The starting design is a nanobody of 113 residues that sits mostly against loops near the C-terminus of a cupin domain-containing protein from Novosphingobium, and also reaches a patch near its N-terminus. All structures and binding effects described here are predicted by a model, and none is an experimental finding.

Target: MAVHVVYARADGHSCLAPVTVRSAPEYGDPPLSTPGWRTLVWDIGPLVDPFHTSKGCGSFQLVLEGALRIRVTGGSLREAIARPGDAFVFVDTQGQGHEASRLEGTPLTALNLRFPPDWDAVRQPFADWPEEAVPFPAPNR

Starting nanobody: QVQLQESGGGLVQAGGSLRLSCAASGNTSIIYEMGWYRQAPGKEREFVAAIFKRGSTLYADSVKGRFTISRDNAKNTVYLQMNSLKPEDTAVYYCASNNGIYWGQGTQVTVSS

Numbering is sequential along each chain, not an antibody scheme. The binder's Y32 (CDR1), F52 and R54 (CDR2) gather around target E131, while N99 and I101 (CDR3) follow that loop to P135. Binder F47 (framework) and L58 (CDR2) cover target R9 to D11, and framework residues W103 and R45 meet target P139 and R141, respectively. Each variant is built on, and compared with, the current leading design, called the parent.

## Variant 1: K53N

K53N, in CDR2, is predicted to be tolerated, with binding essentially unchanged. Lysine and asparagine both only graze target E131, which suggests that the positive charge here contributes little. The parent keeps K53.

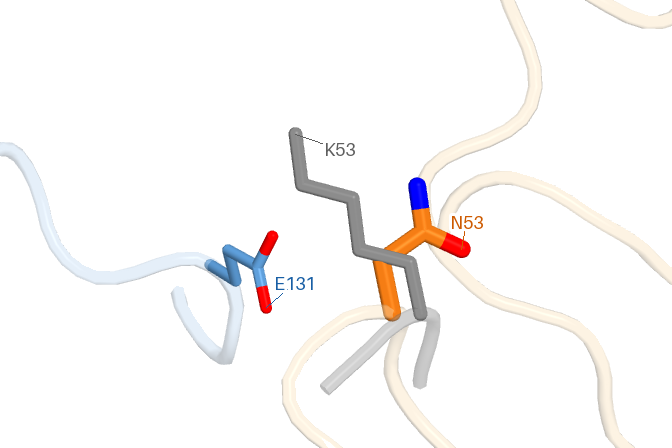
K53N beside target E131, with the old side chain in gray, the new one in orange and target residues in blue. Here and below, any dashes link polar atoms that lie close in one sampled model; the text counts only contacts that most of the models share.

## Variant 2: F52P

With F52P, computed binding goes down, and the substitution is dropped. The phenylalanine lies against target E131 and E132, whereas the variant cannot be placed reliably. Proline removes the aromatic surface and constrains the CDR2 backbone, and either could be the cost.

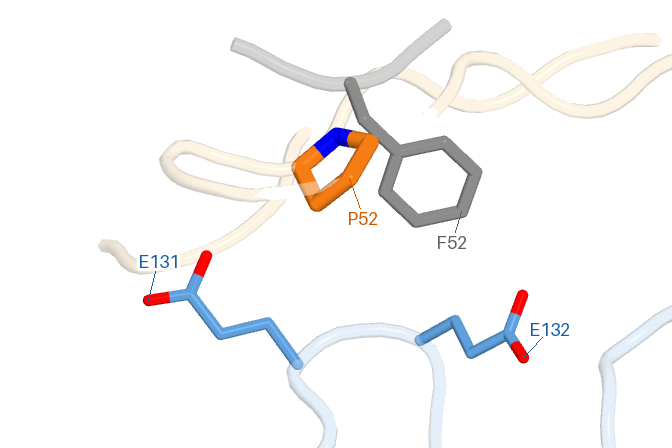
F52P with target E131 and E132.

## Variant 3: F52R

F52R is also predicted to bind worse, so F52 stays. Arginine might seem a natural partner for target E131 and E132, but no dependable arrangement emerges. A flat ring probably suits these glutamates better than a flexible, charged side chain does at this position.

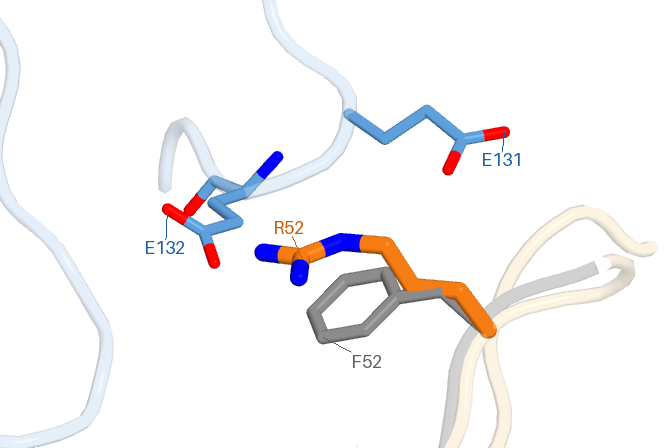
F52R overlaid on the parent's pose, with target E131 and E132.

## Variant 4: Y32D/L58F

The modelled interaction gets weaker with Y32D/L58F. In the parent, Y32 rests against target E131, and L58 against target R9 and D11; the new contacts are uncertain. Aspartate could repel the glutamate and phenylalanine could fit the leucine's space poorly, but the effects cannot be separated. Neither is kept.

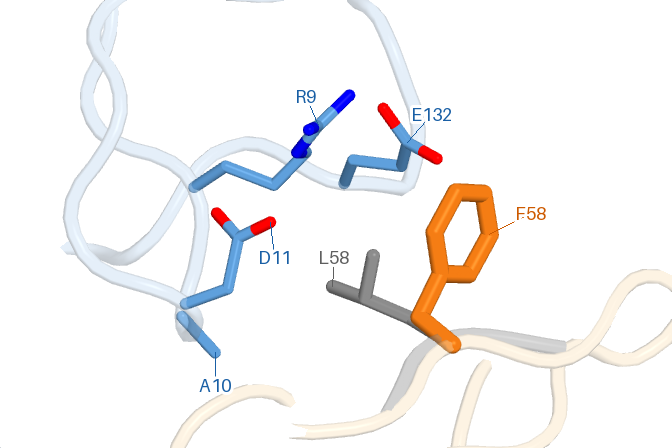
L58F superposed on the parent's pose, near target R9, A10, D11 and E132.

## Variant 5: N99T

N99T is predicted to be damaging and is discarded. This CDR3 asparagine hydrogen-bonds to the backbone of target E131 and A133 and touches V134. The variant's placement is doubtful, but the shorter, branched threonine plausibly fails to reproduce that reach along the loop.

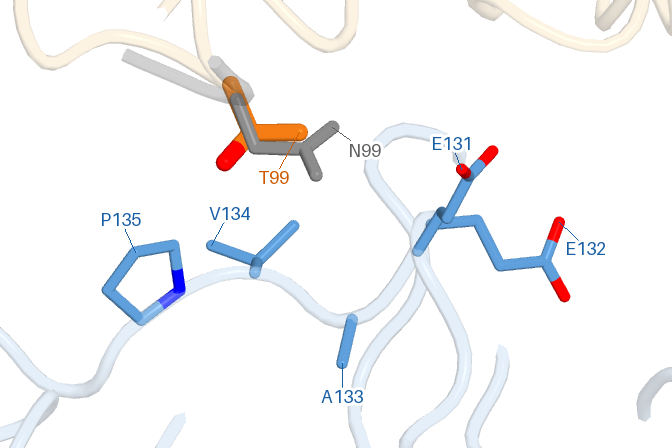
N99T alongside target residues E131 to P135.

## Variant 6: Y32I/L58T

Y32I/L58T lowers computed binding, leaving the parent as it is. Smaller, beta-branched side chains replace the tyrosine at target E131 and the leucine at target R9 and D11. Lost contact surface is a possible cause, although two changes and an unresolved pose leave its source open.

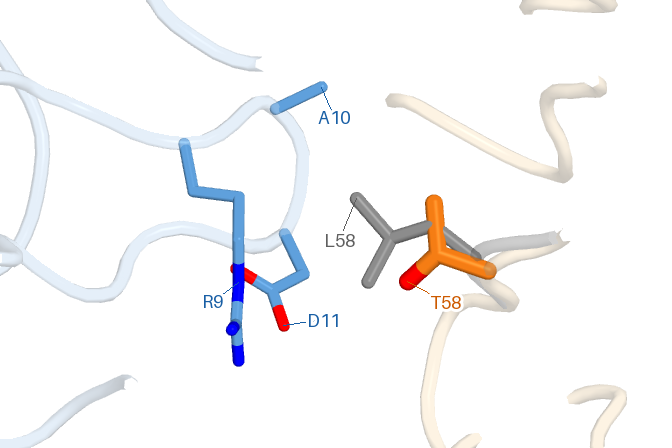
L58T laid over the parent's pose, with target R9, A10 and D11.

## Variant 7: R54K/G100I

The R54K/G100I variant is predicted to bind worse and is set aside. R54 lies along target E131 and forms a salt bridge with it, while G100, in CDR3, only brushes target P139. Lysine keeps the charge but lacks arginine's flat, multiply hydrogen-bonding tip, and isoleucine may restrict the loop. Without a trustworthy pose, both explanations remain conjecture.

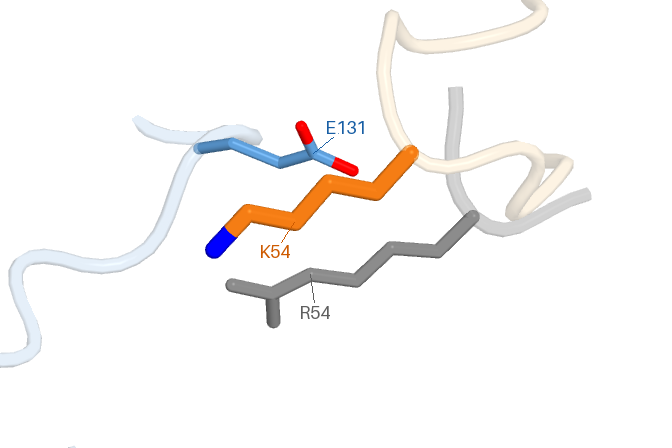
R54K next to target E131.

## Variant 8: F52Y/N99H

F52Y/N99H is predicted to be advantageous and becomes the parent. Y52 preserves the ring contact with target E131 and E132. H99 gives up the asparagine's hydrogen bonds and lies along target A133, V134 and P135, while binder I101 loses its contact with P135. Binder K53 and R54 also gain backbone hydrogen bonds to target E131. A closer grip of CDR2 on that glutamate may explain the gain, but neither substitution can be credited alone.

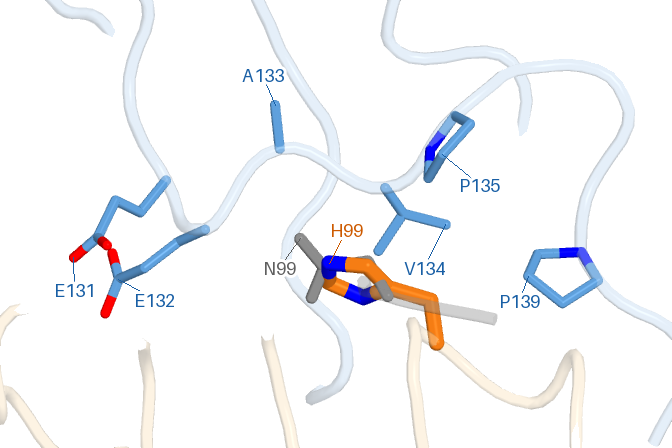
N99H with target E131 to P135 and P139.

## Variant 9: H99W

Computed binding falls steeply with H99W, so histidine stays. It fits against target A133, V134 and P135, whereas the tryptophan variant finds no convincing position. The double ring is probably too bulky for this stretch of loop.

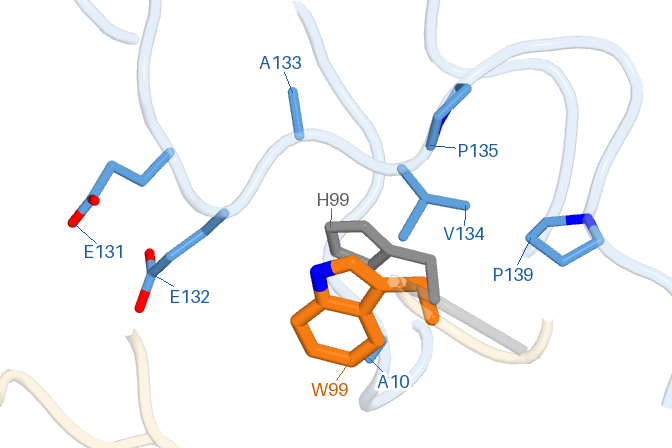
H99W overlaid on the parent's pose, with target A10, E131 to P135 and P139.

## Variant 10: Y59K/G100M

Y59K/G100M leaves the modelled interaction about as strong as before. In CDR2, K59 loses the tyrosine's marginal contact with target D11, while M100 settles against target P139, which glycine hardly reaches. The two effects may cancel or may both be small. Neither substitution is carried forward.

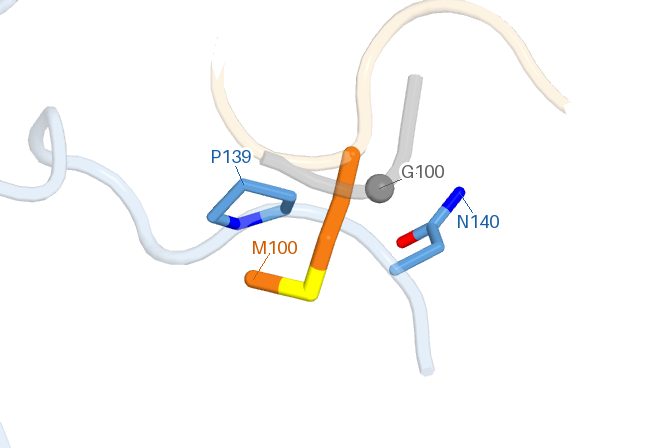
G100M beside target P139 and N140.

## Variant 11: Y32R/Y52N

Y32R/Y52N is predicted to bind far worse and is rejected. In this parent Y32 only skims target P135, while Y52 lies against target E131 and E132. The new geometry is uncertain. Losing the ring at 52 is the likelier cause, given the earlier single substitutions there, but R32 may contribute.

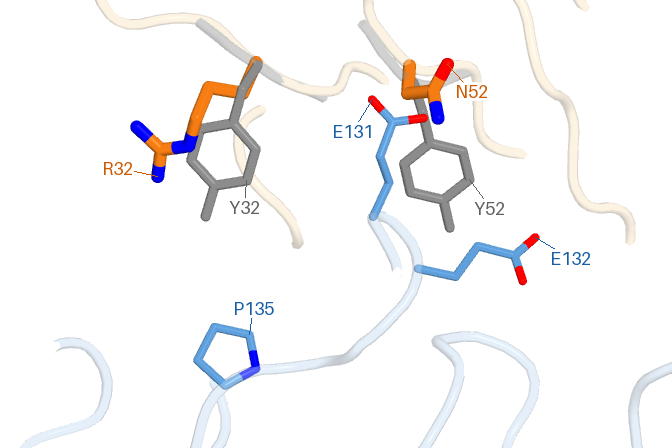
Y32R and Y52N superposed on the parent's pose, with target E131, E132 and P135.

## Variant 12: Y52G/R54S

The modelled interaction gets much weaker with Y52G/R54S, and the parent stands. The pair removes both the ring against target E131 and E132 and the side chain that forms the salt bridge to E131. No reliable pose remains, consistent with these CDR2 residues acting together as an anchor.

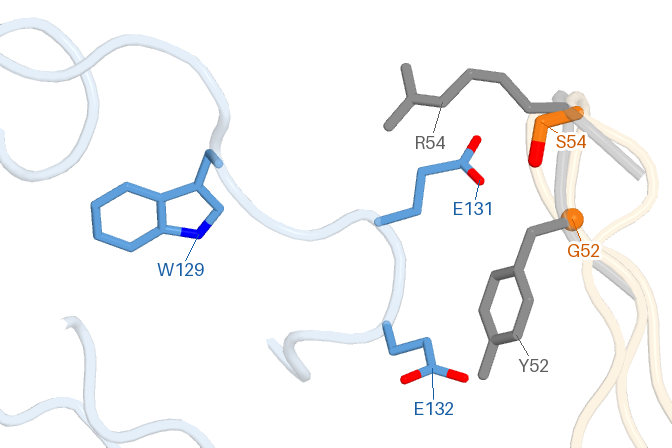
Y52G and R54S laid over the parent's pose, with target W129, E131 and E132.

## Variant 13: K53N/Y59V

Computed binding goes up with K53N/Y59V, and both substitutions pass into the parent. The contacts do not explain why: N53 only grazes target E131, where K53 makes a backbone hydrogen bond, and V59 loses the faint contact with target D11. K53N alone is neutral in the starting design, but that is a different background, so the gain cannot be assigned to V59.

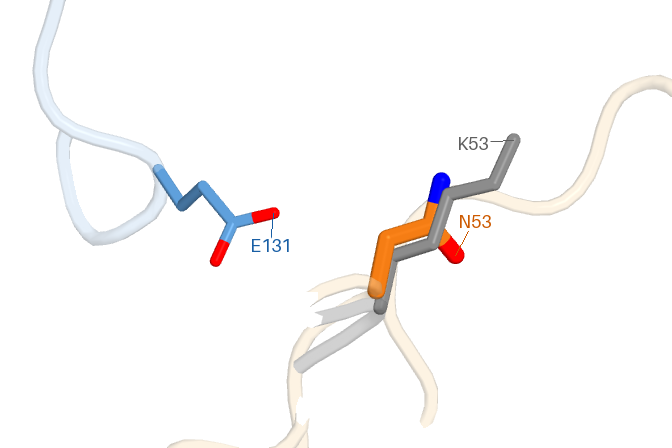
K53N shown with target E131.

## Variant 14: L58F/I101S

L58F/I101S is predicted to be severely damaging and is not retained. L58 sits against target R9 and D11, while I101 now has only a glancing contact with target P139; the variant's contacts cannot be read with confidence. Both variants containing L58F lose ground, hinting that a ring fits poorly here, though each carries a second substitution.

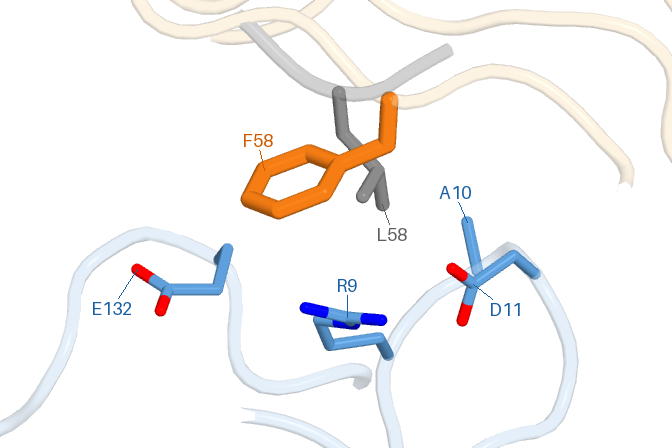
L58F among target R9, A10, D11 and E132.

## Variant 15: Y32K

Y32K is predicted to bind better and is kept. The tyrosine scarcely reaches target P135 and the lysine has no persistent target contact, so direct interactions offer no explanation. Longer-range attraction to the acidic target loop is possible. The earlier Y32R does not test that idea, because it comes with loss of the ring at 52.

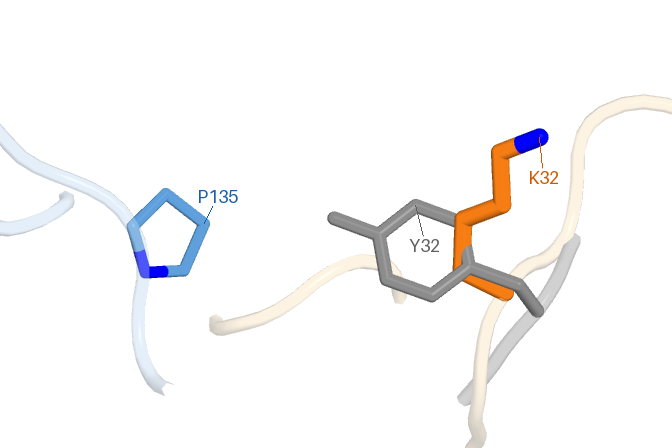
Y32K near target P135.

## The resulting design

The best design overall carries Y32K/F52Y/K53N/Y59V/N99H. It is predicted to bind far better than the start, with moderate confidence in the modelled interface.

Final nanobody: QVQLQESGGGLVQAGGSLRLSCAASGNTSIIKEMGWYRQAPGKEREFVAAIYNRGSTLVADSVKGRFTISRDNAKNTVYLQMNSLKPEDTAVYYCASNHGIYWGQGTQVTVSS

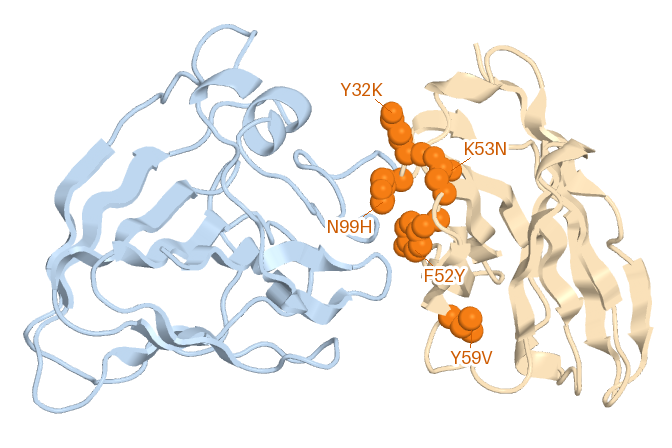
The whole final complex, with the target in pale blue, the binder in pale orange and side chains that differ from the start as orange spheres.

The predictions favor a binder organized around target E131. That means an aromatic ring at binder position 52, lying against E131 and E132, and an arginine at 54 for the salt bridge. In the final model, binder N53 and R54 both add backbone hydrogen bonds to the same glutamate. At binder position 99, histidine, introduced together with Y52, supplies a modest ring against target P135. On the flanks, the binder retains L58 against target R9 and D11, F47 against A10 and D11, and R45 hydrogen-bonded to the backbone of R141.

Binder positions 32 and 59 have room for change: lysine is favored at 32, and valine at 59 in combination with N53, although neither holds a steady target contact. The predictions argue against removing the aromatic ring at 52 and against threonine or tryptophan at 99. They also disfavor replacing R54 or L58, less firmly, since those positions change only in paired substitutions.